# Editing a minibinder against a MarR family regulator from Marivivens

The surface this binder covers is mostly helical, with stretches of hydrophobic side chains bordered by polar and charged residues. It belongs to a MarR family winged helix-turn-helix transcriptional regulator from Marivivens.

Target sequence: MASPSVGELMTRFGMAAQLFQTRLEAGLAPYGLTIPQMSVLSHLVALAKPLRVTEIARAVEVGQPAVTKMLTKFENAGWVGFITSAEDRRSKAVVATDNGRKLLAEVQQSIFPTLGGFFSEWKSEDLANFSEYLKKVIQLMDDRPQTNI

Starting binder, 78 residues: SQEERDAMMEAVADTLVKARRKLKRLEEQLEEMEEDDPNYEDLKAEIFFVKGLIIIAKNILIFFGGPFLELVAERLAQ

Binder helix 2 supplies most of the starting contacts, running from target M10 and F13 toward L24 and M38. Binder helix 1 reaches target E61 and M141, while helix 3 sits by H43 and A46.

All structures and binding effects here are computed, not measured. Each trial edits the binder and is compared with the template, meaning the best design so far.

## Trial 1: P67N and L69V

P67N with L69V is predicted to preserve affinity. In helix 3, asparagine rests against target A46 as proline did. Leucine only grazed target S39, H43 and A59, whereas valine packs against V60. The exchange brings no clear advantage, so the template stays.

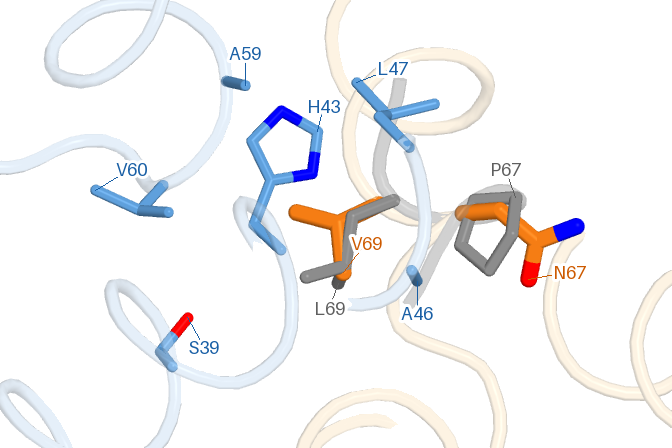
P67N and L69V near target A46 and V60, with old side chains gray, new ones orange and target residues blue. Here and below, any dashes link polar atoms that lie close in one sampled model; some don't hold up in repeat predictions, and the text doesn't count them.

## Trial 2: K22I and F63L

With K22I and F63L present, the binder's hold is expected to loosen. In helix 1, isoleucine touches target M141 and D142 but cannot make lysine's hydrogen bond to the M141 backbone. In helix 2, leucine loses phenylalanine's packing in the pocket of target L24, L28, M38 and I111. Either loss could be responsible.

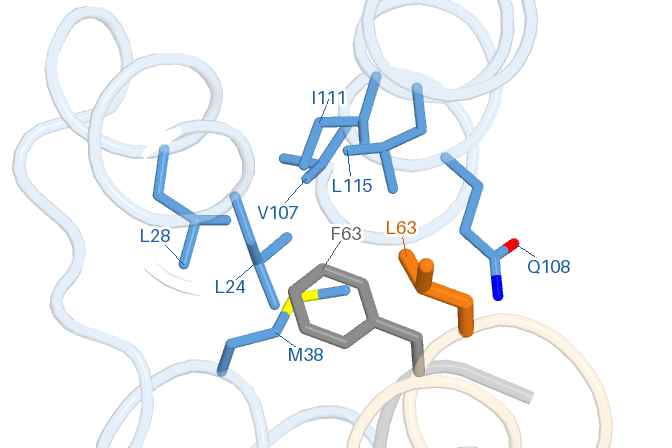
F63L with target L24, L28, M38 and I111.

## Trial 3: F49L

F49L comes out as affinity-neutral in the prediction. Leucine keeps this helix 2 position's contacts with target M10, F13 and V137 and adds L140. This patch apparently accepts a hydrophobic side chain without a ring, but the template keeps F49.

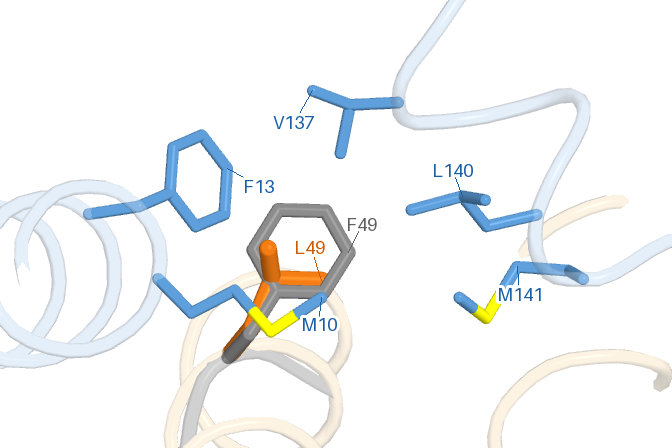
F49L with target M10, F13, V137 and L140.

## Trial 4: P67E

The P67E variant has higher predicted affinity than the template. Glutamate lies against target A46 just as proline did, with no salt bridge to explain the gain. Binder G66 adds a backbone hydrogen bond to target H43, and binder A73 meets target R58, so helix 3 may be seated better. P67E is carried forward.

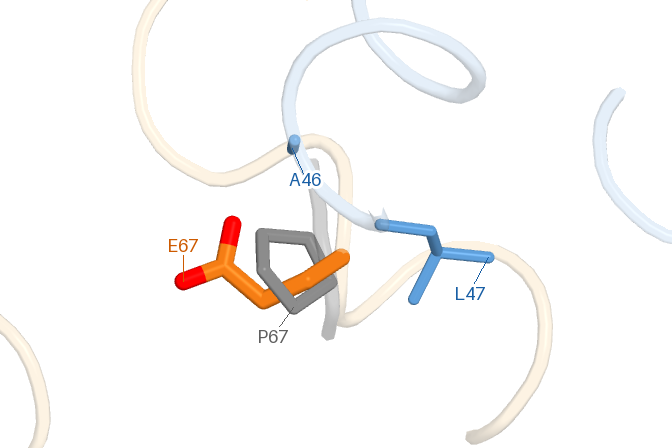
P67E beside target A46 and L47.

## Trial 5: F64T and L69F

Given F64T and L69F, the binder is predicted to bind worse. At the end of helix 2, F64 covered target Q108 and L115, but the small, polar threonine only brushes Q108. Phenylalanine at 69 gives up leucine's contacts with target H43 and A59, and binder G66 loses its hydrogen bond. Poorer packing at both positions is a plausible cause.

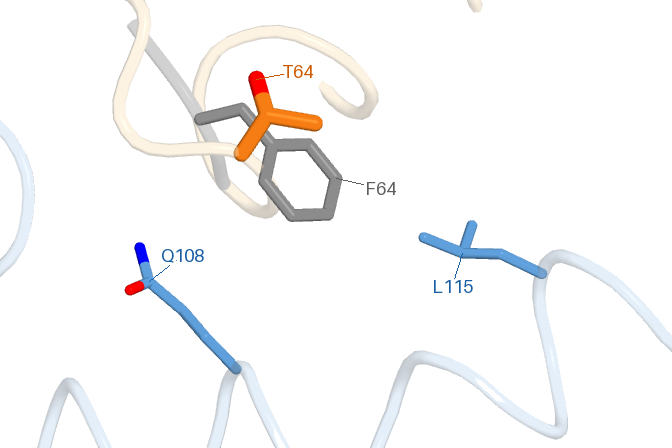
F64T with target Q108 and L115.

## Trial 6: F48W

F48W appears inconsequential for predicted binding. From helix 2, tryptophan spreads over target T11, G14, M15 and Q18 and hydrogen-bonds to the T11 backbone, where this template's phenylalanine touches T11 alone. Target G14 has no side chain, which probably leaves room for either ring. The template keeps F48.

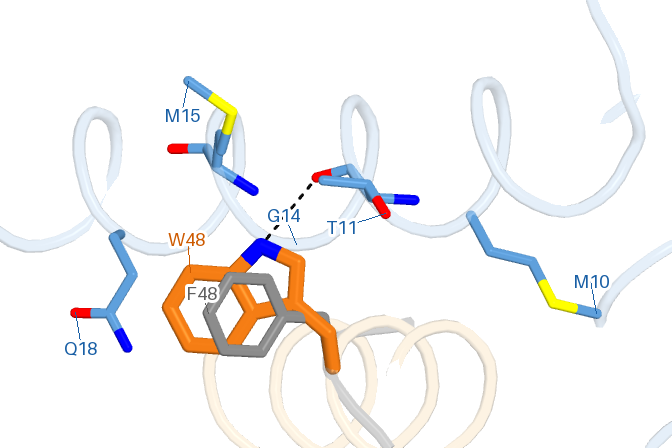
F48W over target T11, G14, M15 and Q18.

## Trial 7: K18R, L53M and L69Y

Together, K18R, L53M and L69Y are predicted to reduce affinity. In helix 1, arginine still touches target D142 but lacks lysine's salt bridge. In helix 2, methionine keeps leucine's partners, target F13 and M141. Tyrosine at 69 trades target A59 for S39 while retaining H43. Binder K58 also loses its salt bridge to target E61, so the lost charge pairs may matter.

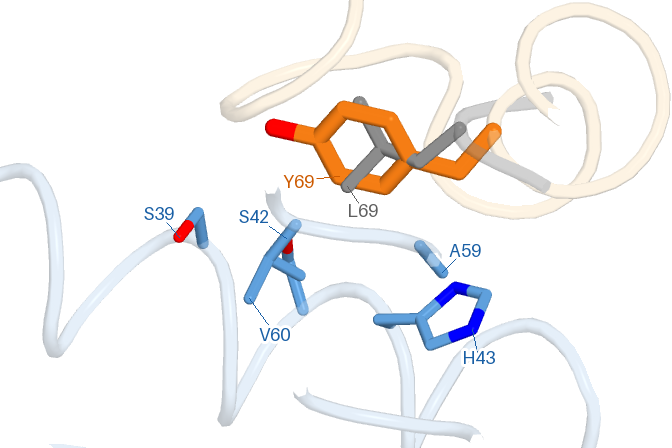
L69Y among target S39, H43 and A59.

## Trial 8: A45I

With A45I in place, the modelled hold on the target stays about the same. Alanine in helix 2 touches target G7, and the longer isoleucine also reaches M10. Extra hydrophobic bulk at this edge seems to earn little, and the edit is not kept.

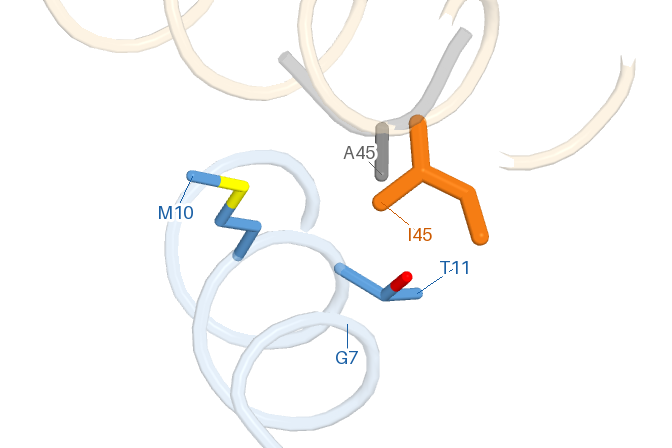
A45I beside target G7 and M10.

## Trial 9: E67A and E70K

The prediction marks E67A with E70K as affinity-reducing. Alanine no longer holds contact with target A46. Binder E70, in helix 3, paired with target R58 and touched A59, whereas lysine lies against L47. Reversing a charge near an arginine is a plausible penalty, although the edits are not separated and binder G66 loses its hydrogen bond too.

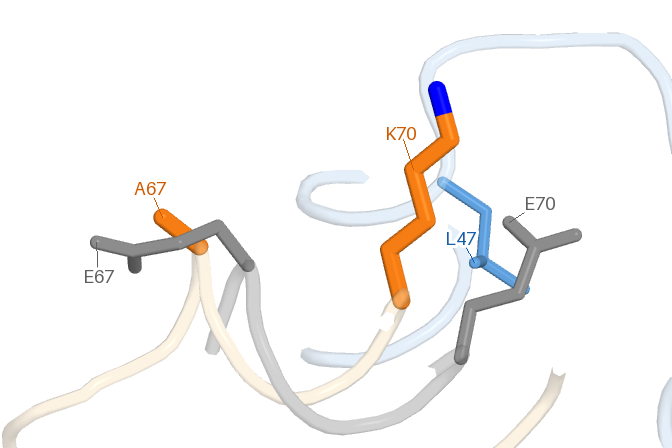
E67A and E70K near target L47, with the old binder laid onto the new pose.

## Trial 10: R20Y and F63L

For R20Y with F63L, predicted affinity is lower than the template's. Neutral tyrosine in helix 1 cannot replace arginine's salt bridge to target E61. Leucine at 63 retains target L24 and I111 but loses L28, M38 and V107. As in trial 2, it seems to underfill the pocket, though again another edit shares the blame.

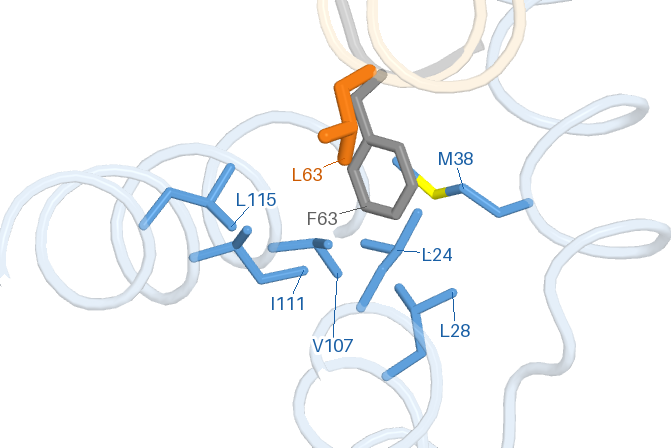
F63L amid target L24, L28, M38, V107 and I111.

## Trial 11: L26K and A73P

If the binder is given L26K and A73P, it is expected to bind better. Position 26, in helix 1, has no stable target contact with either residue. In helix 3, alanine touched target R58, while proline packs against A59 and E61. Binder E67 also reaches target L47, and binder E70 reaches H43. Proline's constrained backbone may reposition the helix, but its effect is not isolated. Both edits enter the template.

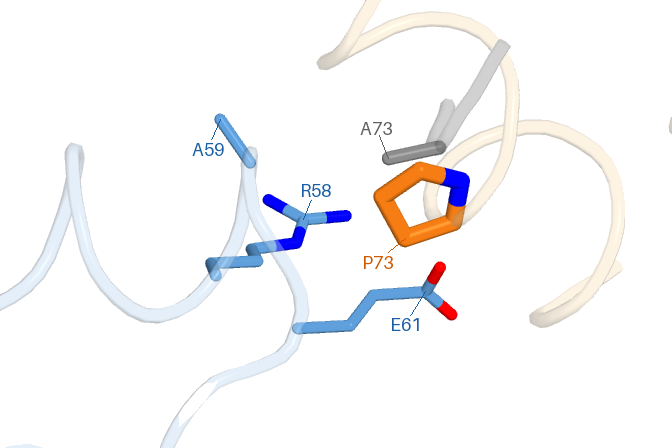
A73P beside target R58, A59 and E61.

## Trial 12: E46K, I62R and F63R

The combination of E46K, I62R and F63R looks severely detrimental to predicted binding. In helix 2, E46 lay against target M10, I62 against M38 and S39, and F63 in its pocket. The variant cannot be placed reliably, so its contacts are unknown. Putting charged arginines against hydrophobic surface is the likeliest problem.

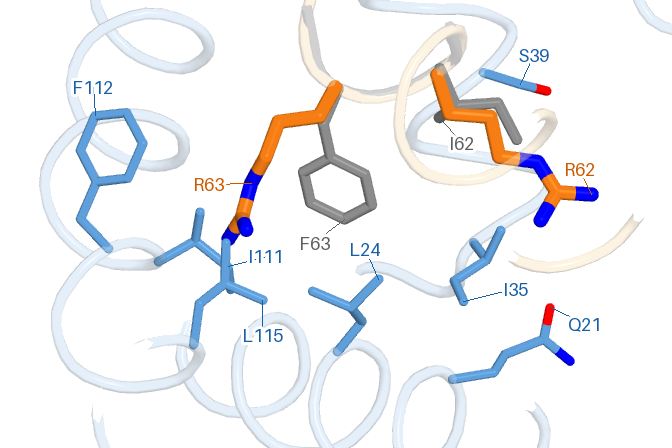
I62R and F63R near target L24, S39 and I111, with the variant laid onto the earlier design's pose.

## Trial 13: E46Y, E67A and E70K

E46Y, E67A and E70K are jointly predicted to reduce affinity. Tyrosine keeps glutamate's contact with target M10. Alanine at 67 loses target L47 and only skims A46, while lysine at 70 leaves H43 and A59 for L47. Binder helix 1 gains contacts with target I138 and M141, but binder G66 loses its hydrogen bond. The helix 3 pair also lost in trial 9, so it may suffice to explain this result.

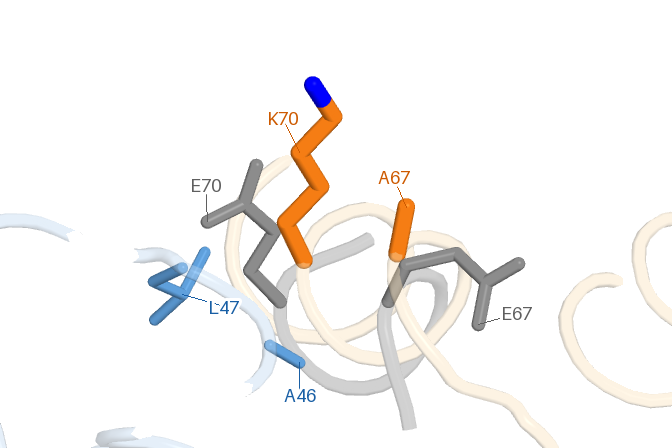
E67A and E70K by target A46 and L47, with the old binder laid onto the new pose.

## Trial 14: K18R, K22E and E46D

Once K18R, K22E and E46D are present, the predicted hold loosens sharply. Arginine gains a salt bridge to target D142, glutamate loses lysine's faint contact with M141, and aspartate still touches M10. These local changes hardly explain so large a drop. Binder E22 might be repelled by nearby target acids, and binder G66 and E67 also lose their contacts.

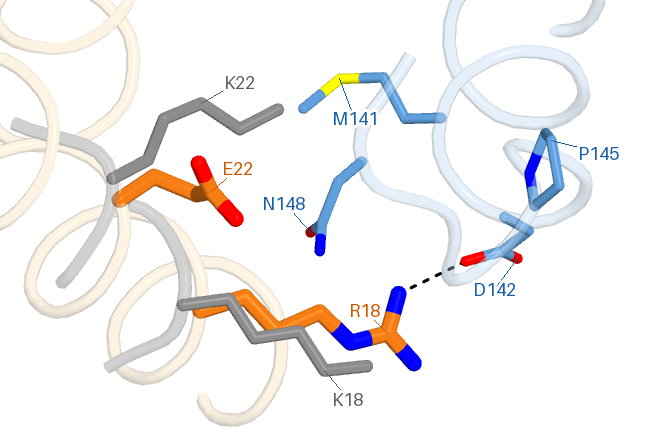
K18R and K22E near target M141 and D142.

## Trial 15: E46F, F48L and E67L

E46F with F48L and E67L is computed to be strongly affinity-reducing. Phenylalanine at 46 keeps contact with target M10. Leucine at 48 only grazes G14, where the ring had covered T11, G14, M15 and Q18. The binder shifts, and position 67 leaves target A46 and L47 for F112. Losing the flat ring at 48 may contribute, but no edit is isolated.

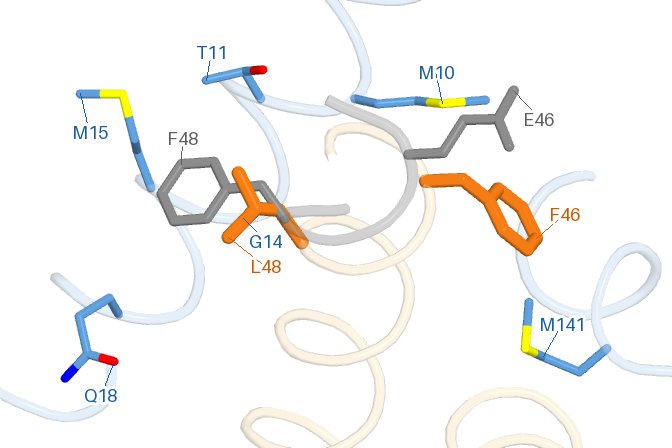
E46F and F48L with target M10, T11, G14, M15 and Q18.

## Trial 16: F63V and E74I

The variant carrying F63V and E74I has far lower predicted affinity. Valine keeps the backbone hydrogen bond to target Q108, but its packing in the pocket shrinks to L24. Position 74, in helix 3, makes no lasting contact before or after. That points toward the underfilled pocket, although an indirect effect of E74I remains possible.

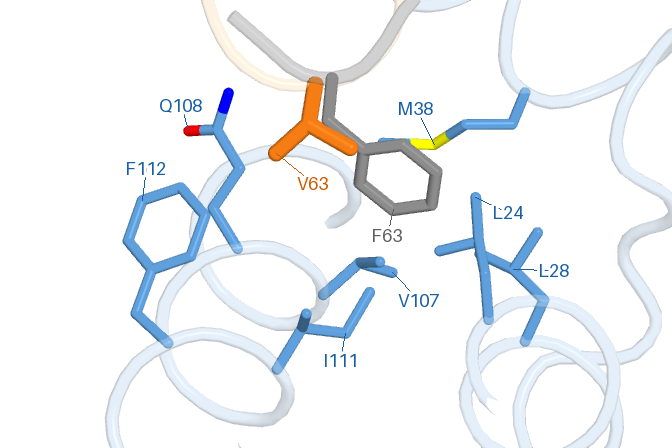
F63V with target L24, L28, M38, Q108 and I111.

## Trial 17: I62H and L69P

With I62H and L69P, the binder is predicted to bind much worse. Binder I62 packed against target M38 and S39, with a backbone hydrogen bond to S42, and binder L69 touched S39. No dependable model of the new complex emerges. The more polar histidine may fit poorly, or proline may distort helix 3.

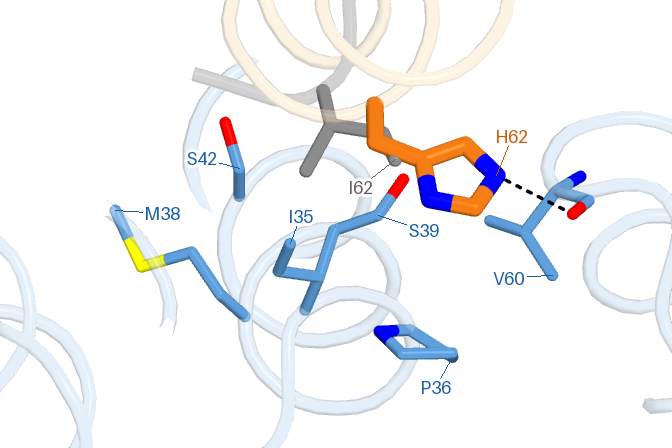
I62H near target M38, S39 and S42.

## Trial 18: K22H, F48L and F49K

K22H, F48L and F49K together appear highly detrimental to predicted binding, and the variant's placement is too uncertain to read contacts. Binder K22 only brushed target M141, but F48 covered the surface around G14, and F49 sat against M10 and F13. Leucine was tolerated at 49, so lysine's charge is a reasonable suspect, alongside the lost ring at 48.

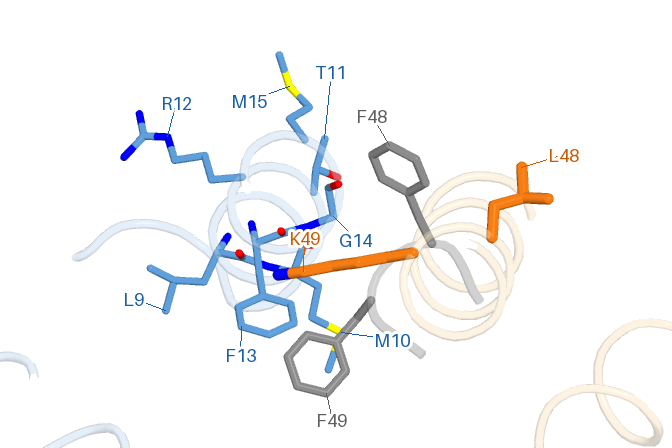
F48L and F49K near target M10, F13 and G14, with the variant laid onto the earlier design's pose.

## Trial 19: A11S, E46Y and K51E

A11S, E46Y and K51E are predicted to enhance affinity. Positions 11, in helix 1, and 51, in helix 2, stay out of regular contact with the target. Tyrosine at 46 retains target M10 and extends to I149, plausibly covering more hydrophobic surface than glutamate. Binder T15 gains target I138, while binder K18 and A19 meet M141. Tyrosine missed I149 in trial 13, so its benefit may depend on context, and the other edits could contribute. All are kept.

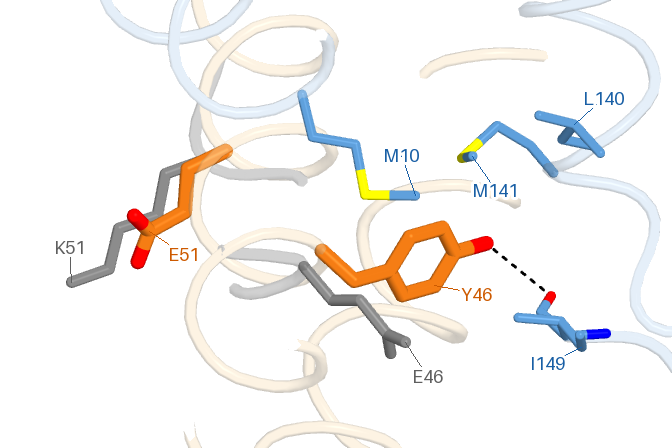
E46Y and K51E with target M10, L140, M141 and I149.

## The resulting design

The best design comes from trial 19 and carries A11S, L26K, E46Y, K51E, P67E and A73P. It is predicted to bind far better than the start, with a confidently modelled interface.

Final sequence: SQEERDAMMESVADTLVKARRKLKRKEEQLEEMEEDDPNYEDLKAYIFFVEGLIIIAKNILIFFGGEFLELVPERLAQ

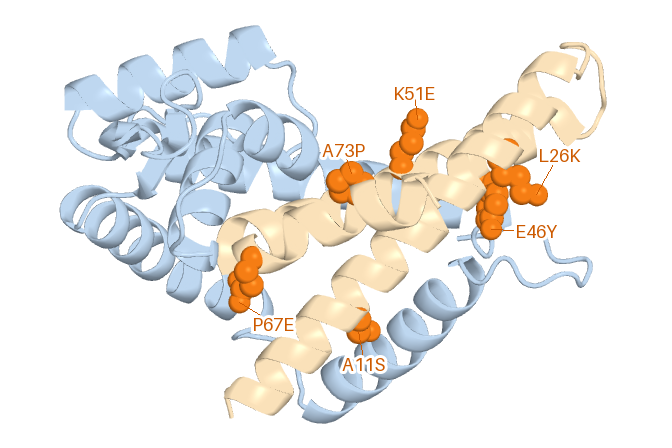
The whole final complex, with the target pale blue, the binder pale orange and side chains that differ from the start as orange spheres.

## What this target wants from a binder

The predictions favor a hydrophobic face on binder helix 2. That means phenylalanine at 63 for the pocket of target L24, L28, M38 and I111, flanked by I62 and F64. Position 48 suits an aromatic ring over target G14, and position 49 accepts phenylalanine or leucine against target M10 and F13. Binder L53 and I56 extend this face, and binder N59 hydrogen-bonds to target Q21.

Around that core, the favored design has glutamates at 67 and 70, proline at 73, a backbone hydrogen bond from G66 to target H43, and tyrosine at 46 reaching target I149. Binder R20 and K58 pair with target E61, and binder R25 with target D143. Among the gains, only P67E was tested alone.

The predictions disfavor smaller side chains at 48, 63 and 64, charges at 49, 62 and 63, aromatics or proline at 69, and E67A combined with E70K. These warnings all come from combined edits, so they are inferences about individual positions. Added contact alone, as with F48W and A45I, does not ensure higher predicted affinity.